Substitutions in a nanobody against the Elf-3 PNT domain

The target was the PNT domain of human ETS-related transcription factor Elf-3.

Target sequence: NPQMSLEGTEKASWLGEQPQFWSKTQVLDWISYQVEKNKYDASAIDFSRCDMDGATLCNCALEELRLVFGPLGDQLHAQLRDLTSSS

Starting nanobody, numbered sequentially along the chain: QVQLVETGGGLVQPGGSLRLSCTASGFNFDYYYMNWVRQAPGKGLEWLSRINRDGGSTKYADSVKGRFTISRDNAKNTLYLQMNSLQPDDTAVYFCARSFIPSGPDISNLDSWGQGTQVTVSS

Predicted complex (target, then binder):
Amino acid sequence: NPQMSLEGTEKASWLGEQPQFWSKTQVLDWISYQVEKNKYDASAIDFSRCDMDGATLCNCALEELRLVFGPLGDQLHAQLRDLTSSS
Amino acid sequence: QVQLVETGGGLVQPGGSLRLSCTASGFNFDYYYMNWVRQAPGKGLEWLSRINRDGGSTKYADSVKGRFTISRDNAKNTLYLQMNSLQPDDTAVYFCARSFIPSGPDISNLDSWGQGTQVTVSS
Repeated sequence: NPQMSLEGTEKASWLGEQPQFWSKTQVLDWISYQVEKNKYDASAIDFSRCDMDGATLCNCALEELRLVFGPLGDQLHAQLRDLTSSS
Repeated sequence: QVQLVETGGGLVQPGGSLRLSCTASGFNFDYYYMNWVRQAPGKGLEWLSRINRDGGSTKYADSVKGRFTISRDNAKNTLYLQMNSLQPDDTAVYFCARSFIPSGPDISNLDSWGQGTQVTVSS
């Protein structure tokens, strides 16, 4: 449950939206959820390469997600597929 | 280089008001939650408030709720704390700090801090 793992309502700002329509802020909120859920060290993320909205994020290949997010990239790719396939 | 610089501290009488600013550089300011934390003389760190990336959601410690207001201006890379109804117990060094995930009274998620600005509430 995304809301149970985060404080406040901003962690769930992406719920009810398809990933391709997420704003940059919603993408960051979703990444924050994934970071916390997976206990990932956020200092390992190269944020100079994170200027992306949902449309851009959804067009990333797995290799591109790995480049930006390191090992977290695999999890992000899998979760994006799950979110888009359930719609 | 990540840099956070607090300004606006000073001496104020009980019941007075003060507005703190925190200017950010060296990182994408709008990617982070921002926080205020204080340290009273001889005391530990006390988390006071956080604000989300776009300013749409805020949270406050009970000790300051109703008197302090956190806000941010992402176009200016600046975080603010409006402090009203100040009392001697509010005397402290005030720090701004960033976090990628939401923080609260457990400040372990705060990863970069400013040097602080002194606020003294005294007759």

Every structure and binding outcome here was predicted from a model of the interface, and none was measured.

The first variant carried I101T, and the complex was predicted to be about as stable as before. The binder's Ile101, in CDR3, lay against the target's helical residues Ser32, Val35 and Glu36, and threonine kept those contacts. A smaller, more polar side chain with the same beta branching apparently served equally well. The starting design remained the running best.

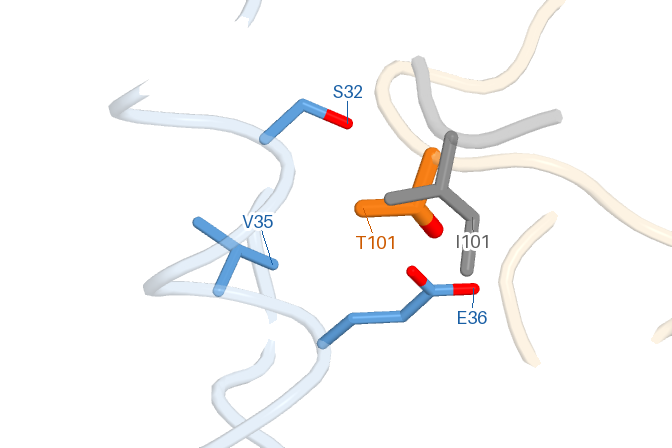
I101T beside target Ser32, Val35 and Glu36, with the old side chain in gray, the new one in orange and target residues in blue. Throughout, dashed lines are the polar contacts of just the one model drawn; a bond that most other predictions lack is treated as absent in the text.

Once Y32M was introduced in CDR1, the nanobody was expected to bind much as before. Methionine rested on the target's Phe47 as tyrosine had, suggesting that a long hydrophobic side chain could stand in for the ring. The substitution was not kept.

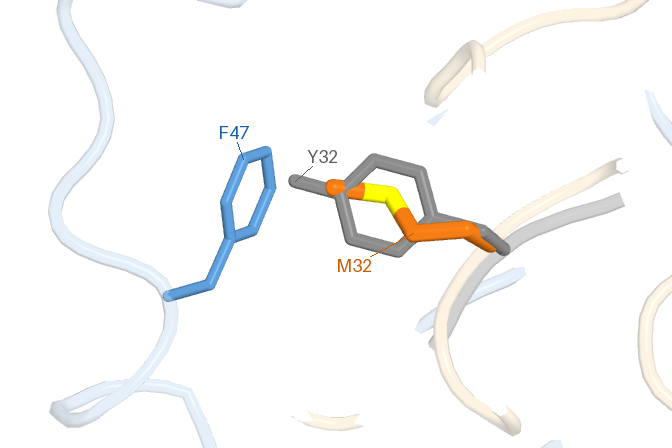
Y32M next to target Phe47.

For predicted binding, the variant combining N52H and I101T was greatly improved. In CDR2, Asn52 had only grazed the target's Glu10, whereas His52 formed a hydrogen bond to the target's Asp29. Thr101 retained the isoleucine's contacts. Since I101T alone had been neutral, the histidine probably drove the gain by offering a well-placed donor to a carboxylate, although it was never tried by itself. This variant became the running best, with both substitutions carried forward.

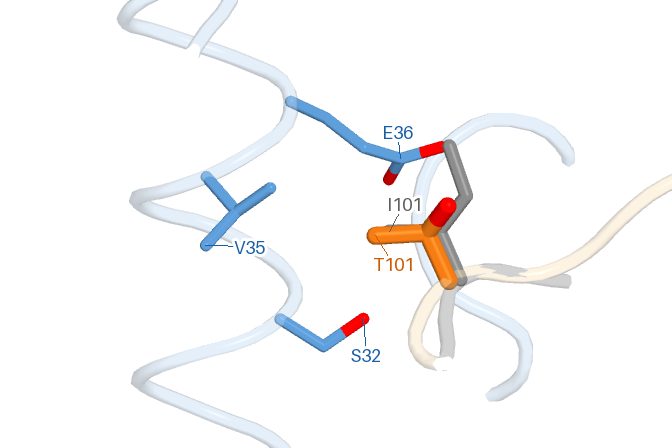
I101T with target Ser32, Val35 and Glu36.

The expected effect of D54Q on affinity was negligible. Glutamine at this CDR2 position settled against the target's Thr25, which aspartate had scarcely reached. Neither the closer contact nor the removal of a negative charge brought a clear benefit, so Asp54 stayed.

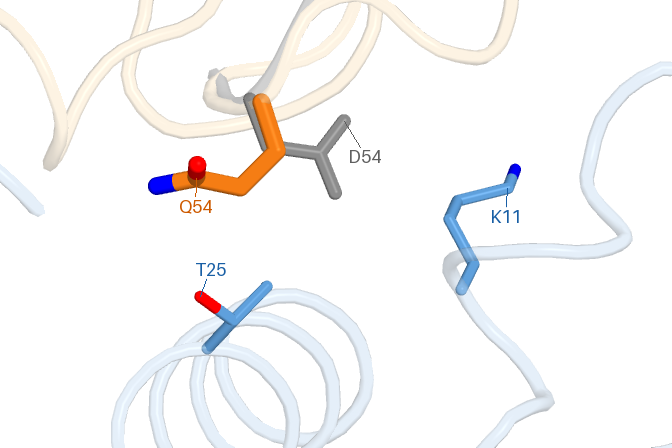
D54Q near target Lys11 and Thr25.

With Y32A in place, predicted binding fell. The local contacts did not explain this, since alanine sat against the target's Phe47, which tyrosine only brushed in the running best. Elsewhere, the binder's Phe100 lost contact with the target's Ala42, so a larger residue at binder position 32 may have helped support CDR3. The variant was dropped.

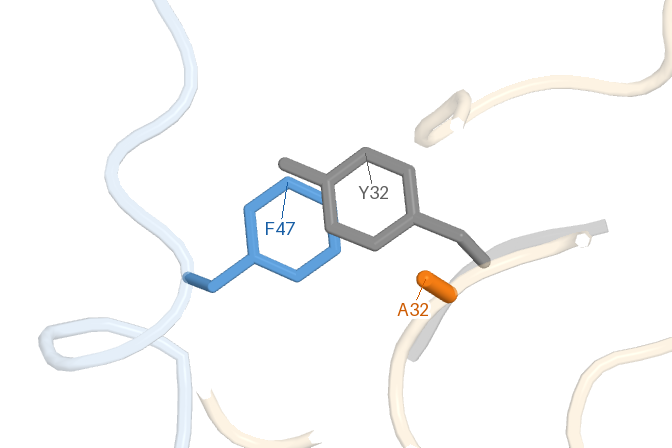
Y32A beside target Phe47.

The takeaway for R50N with S57H, both in CDR2, was that modelled binding held steady. Asparagine gave up Arg50's salt bridge to the target's Glu10, while histidine, like the serine before it, made only glancing contact with that glutamate. The bridge seemed dispensable, though new contacts, including a hydrogen bond from binder Arg53 to target Ser32, may have compensated. Neither substitution was retained.

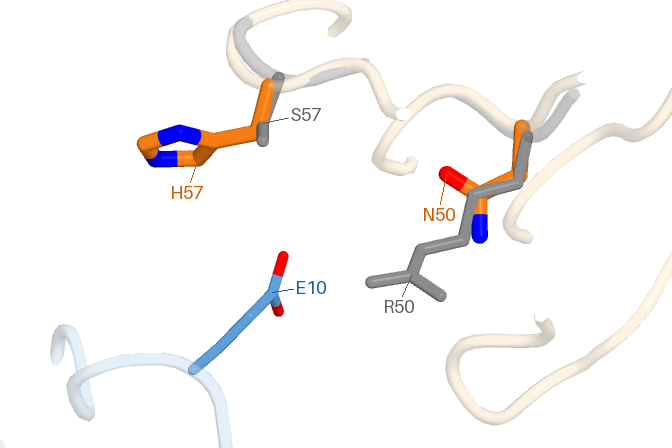
R50N and S57H around target Glu10.

Assuming the binder acquired F100H, the complex was predicted to be far less stable. Phe100 in CDR3 had nestled among the target's Leu28, Ile31, Ser32, Val35, Ala42 and Phe47, with its backbone hydrogen-bonded to Ser32. With histidine, the nanobody could not be placed reliably on the target. A smaller, polar ring was probably a poor match for this largely hydrophobic pocket, and Phe100 was kept.

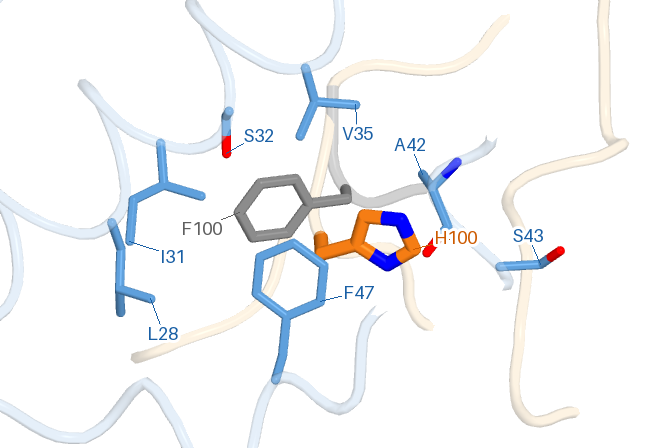
F100H among target Leu28, Ile31, Ser32, Val35, Ala42, Ser43 and Phe47.

Once P102S was made in CDR3, the nanobody was predicted to bind more loosely. Proline had leaned on the target's Glu10, and serine traded that for contact with the target's Gly8, including hydrogen bonds to its backbone. Those bonds may not have repaid the lost packing or the loop stiffness that proline provides. The running best was unchanged.

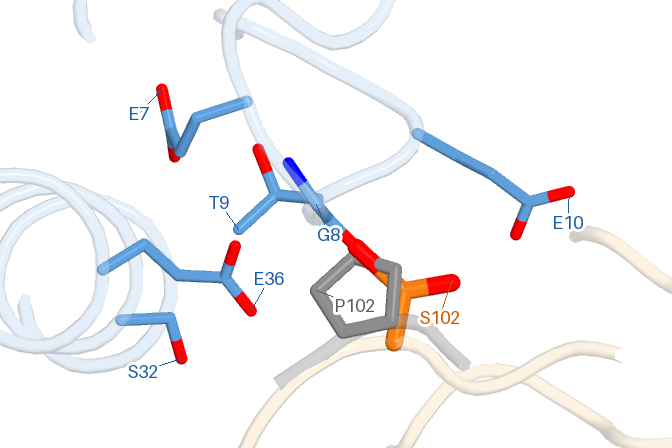
P102S with target Glu7, Gly8, Thr9, Glu10, Ser32 and Glu36.

In terms of computed binding, the Y32W variant was improved. Tryptophan turned the tyrosine's marginal contact with target Phe47 into steady packing, and the binder's Arg53 regained its hydrogen bond to target Ser32. Together with the methionine and alanine results, this suggested that the position rewarded hydrophobic bulk. Y32W joined N52H and I101T in the running best.

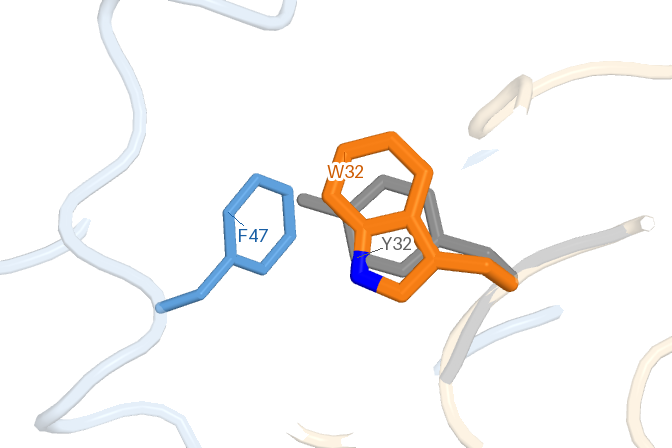
Y32W alongside target Phe47.

The predicted effect of R53S plus S57H on affinity was severely detrimental. Arg53 in CDR2 had lain along the target's Thr25 and Leu28, forming a salt bridge to Asp29 and a hydrogen bond to Ser32, while the binder's Ser57 hardly touched the target. The variant had no dependable binding geometry. Because S57H had been tolerated alongside R50N, losing the arginine was the likelier cause, though no variant isolated it. Both substitutions were discarded.

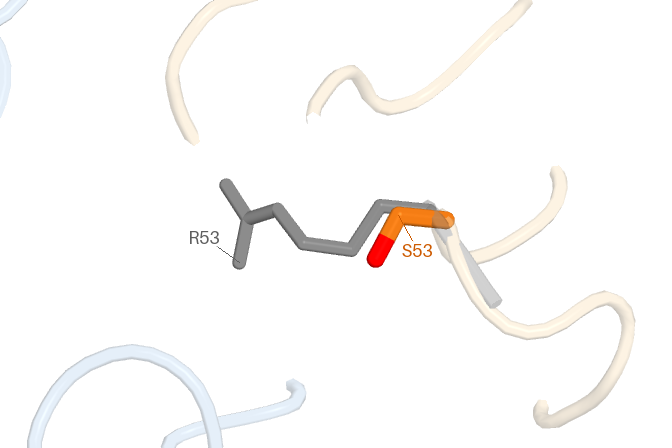
R53S, with the previous binder superimposed on the new pose and no target residues drawn.

With T58Y in CDR2, predicted binding rose slightly. Threonine had made no consistent contact, and tyrosine only skimmed the target's Leu6, while the binder's Pro102 picked up contact with target Glu10. These small changes offered no firm explanation, but T58Y was carried into the running best.

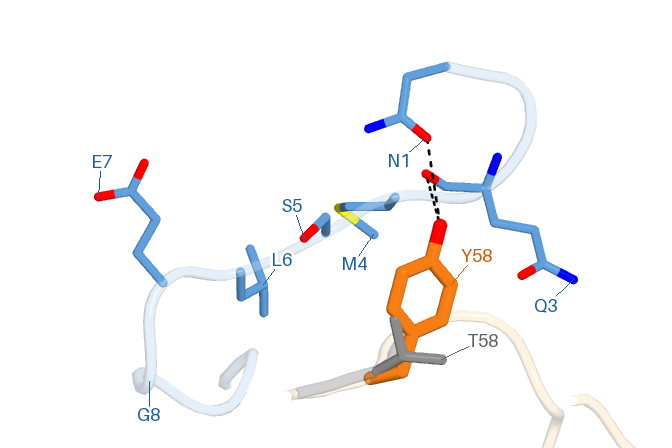
T58Y near target Asn1 and the stretch from Gln3 to Gly8.

The upshot for F100S with P102R was that modelled binding deteriorated sharply. Ser100 kept the backbone hydrogen bond to target Ser32 and added a bond to the backbone of Ala42, but of the phenylalanine's packing partners only Phe47 remained. Arg102 left the target's Glu10 for Gly8 and Thr9 and formed a salt bridge with Glu36, and the nanobody shifted position. The new polar contacts apparently could not make up for a vacated pocket, although the substitutions' effects were not separated. The pair was rejected.

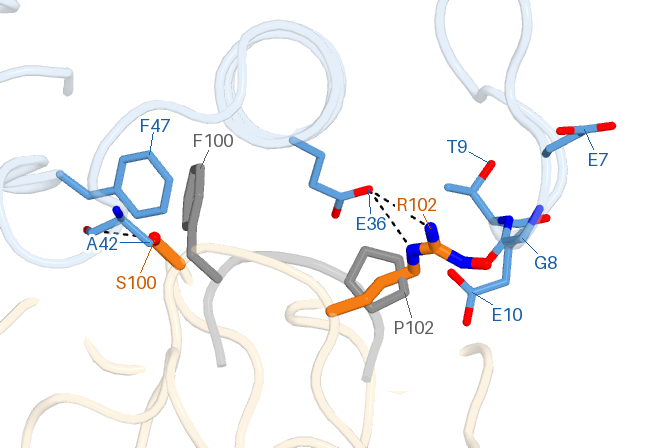
F100S and P102R with target Glu7 through Glu10, Glu36, Ala42 and Phe47.

If the binder took on H52Y and F100T, the complex was expected to be much less stable. These substitutions removed both the histidine that bonded to target Asp29 and the ring that filled the hydrophobic pocket. No trustworthy arrangement of the complex emerged, and either loss could have contributed. The running best stood.

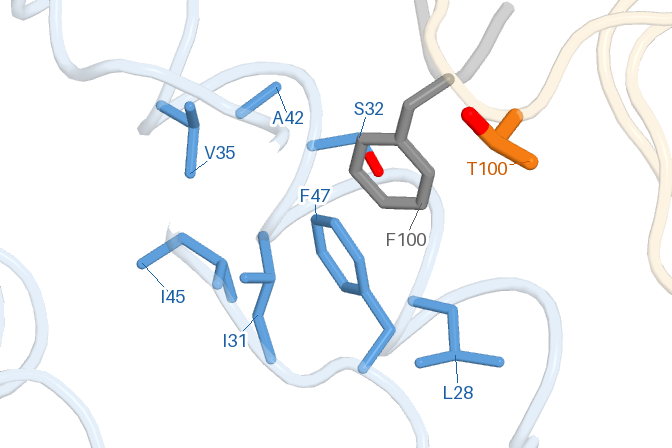
F100T amid target Leu28, Ile31, Ser32, Val35, Ala42, Ile45 and Phe47.

Once it carried F100N alone, the nanobody was predicted to bind far more loosely. Again the model gave no reliable placement from which to read new contacts. Asparagine's short, polar side chain presumably could not replace the phenyl ring against the target's Leu28, Ile31 and Val35, and the variant was set aside.

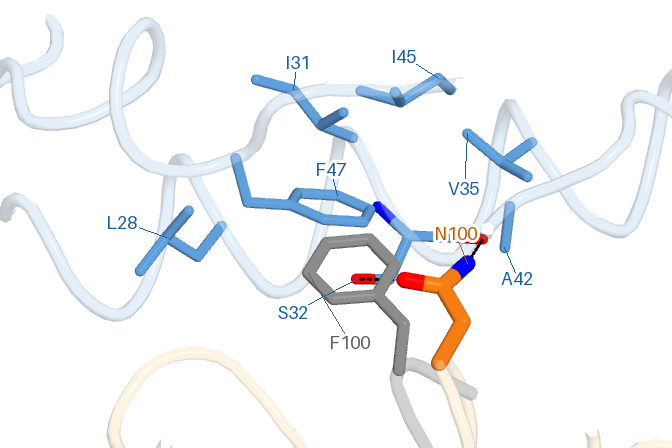
F100N with target Leu28, Ile31, Ser32, Val35, Ala42, Ile45 and Phe47.

Binding-wise, the variant with G56Y and Y58H in CDR2 was essentially unchanged in the predictions. Gly56 had been just within reach of the target's Gln3, and tyrosine found no lasting partner there. His58 swapped a faint contact with target Leu6 for an equally faint one with Glu7. This edge of the interface seemed tolerant, and neither substitution was adopted.

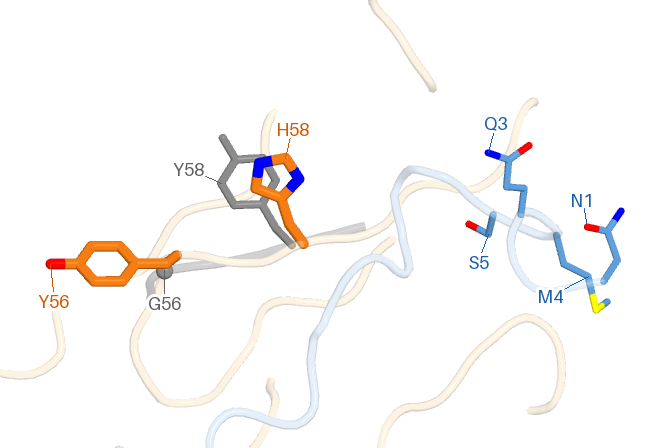
G56Y and Y58H near target Asn1, Gln3, Met4 and Ser5.

The computed effect of F100Y on affinity was strongly detrimental. Tyrosine still met the target's Leu28, Ile31, Ser32 and Phe47 and kept the backbone hydrogen bond, but lost Val35 and Ala42. Nearby, the binder's Tyr31 rearranged its contacts with target Cys50 and Asp51. As the only addition was a hydroxyl, the pocket probably lacked the room or the polar partner to accommodate it. Phe100 stayed.

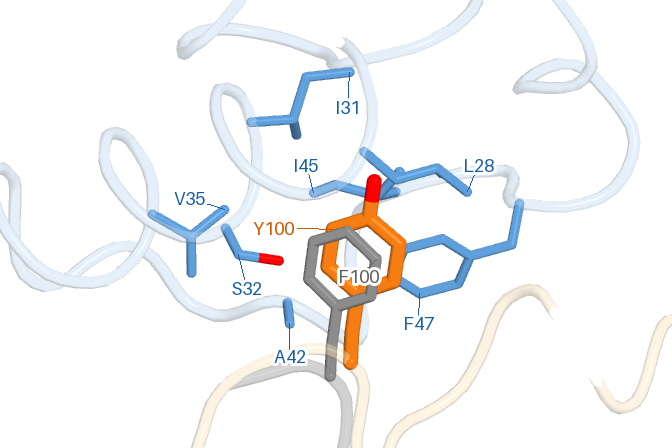
F100Y among target Leu28, Ile31, Ser32, Val35, Ala42, Ile45 and Phe47.

With F100W and P102K in place, predicted binding fell steeply. Tryptophan reached the target's Cys50 but no longer packed against Ile31, Ser32 or Val35, and the binder moved on the target. Lys102 preserved the proline's contact with target Glu10 and added salt bridges to Glu10 and Glu36. An oversized ring, the loss of proline, or both may have outweighed those charge pairs. The variant was not kept.

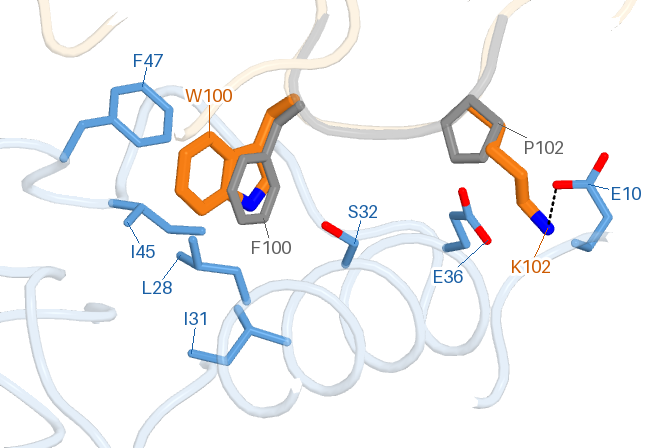
F100W and P102K with target Glu10, Leu28, Ile31, Ser32, Glu36, Ile45 and Phe47.

The takeaway for Y58E was that expected binding stayed about level. Glutamate lost the tyrosine's light touch on target Leu6 and made no persistent contact of its own, suggesting that the earlier slight gain did not depend on an aromatic ring meeting Leu6. The running best retained Tyr58.

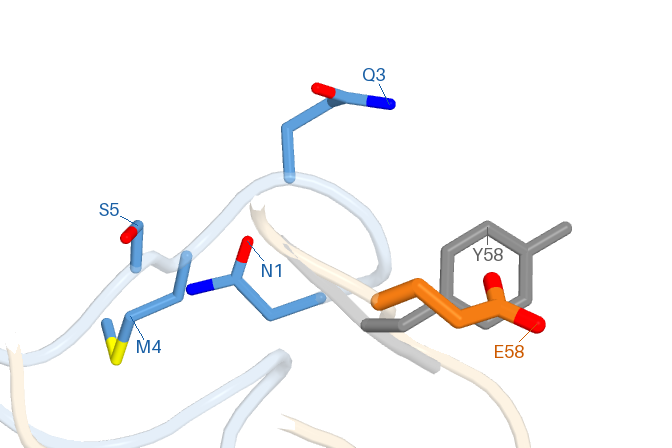
Y58E near target Asn1, Gln3, Met4 and Ser5.

The best design overall carried Y32W, N52H, T58Y and I101T. It was predicted to bind far better than the starting nanobody, with a confidently modelled interface.

Final sequence: QVQLVETGGGLVQPGGSLRLSCTASGFNFDYWYMNWVRQAPGKGLEWLSRIHRDGGSYKYADSVKGRFTISRDNAKNTLYLQMNSLQPDDTAVYFCARSFTPSGPDISNLDSWGQGTQVTVSS

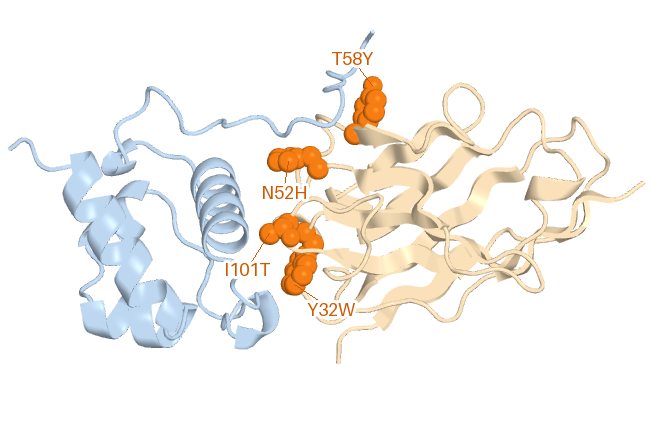
The whole final complex, with the target in pale blue, the binder in pale orange and side chains that differ from the start as orange spheres.

Above all, the predictions favored phenylalanine at binder position 100, in the pocket formed by target Leu28, Ile31, Ser32, Val35, Ala42 and Phe47. They also favored a hydrogen bond donor and a long, positive side chain, His52 and Arg53, facing target Asp29. Binder position 32 did best with a bulky tryptophan against target Phe47, and position 102 with proline. The binder's Tyr31 and Tyr33 also made contacts but were never varied, while positions 50, 54, 56, 57, 58 and 101 tolerated the substitutions tried.

The models argued against making the binder's Phe100 smaller, larger or more polar, even by a hydroxyl, and against trimming position 32 to alanine or, probably, Arg53 to serine. Extra hydrogen bonds and salt bridges around the rim never rescued predicted binding once the fit in the hydrophobic pocket was disturbed.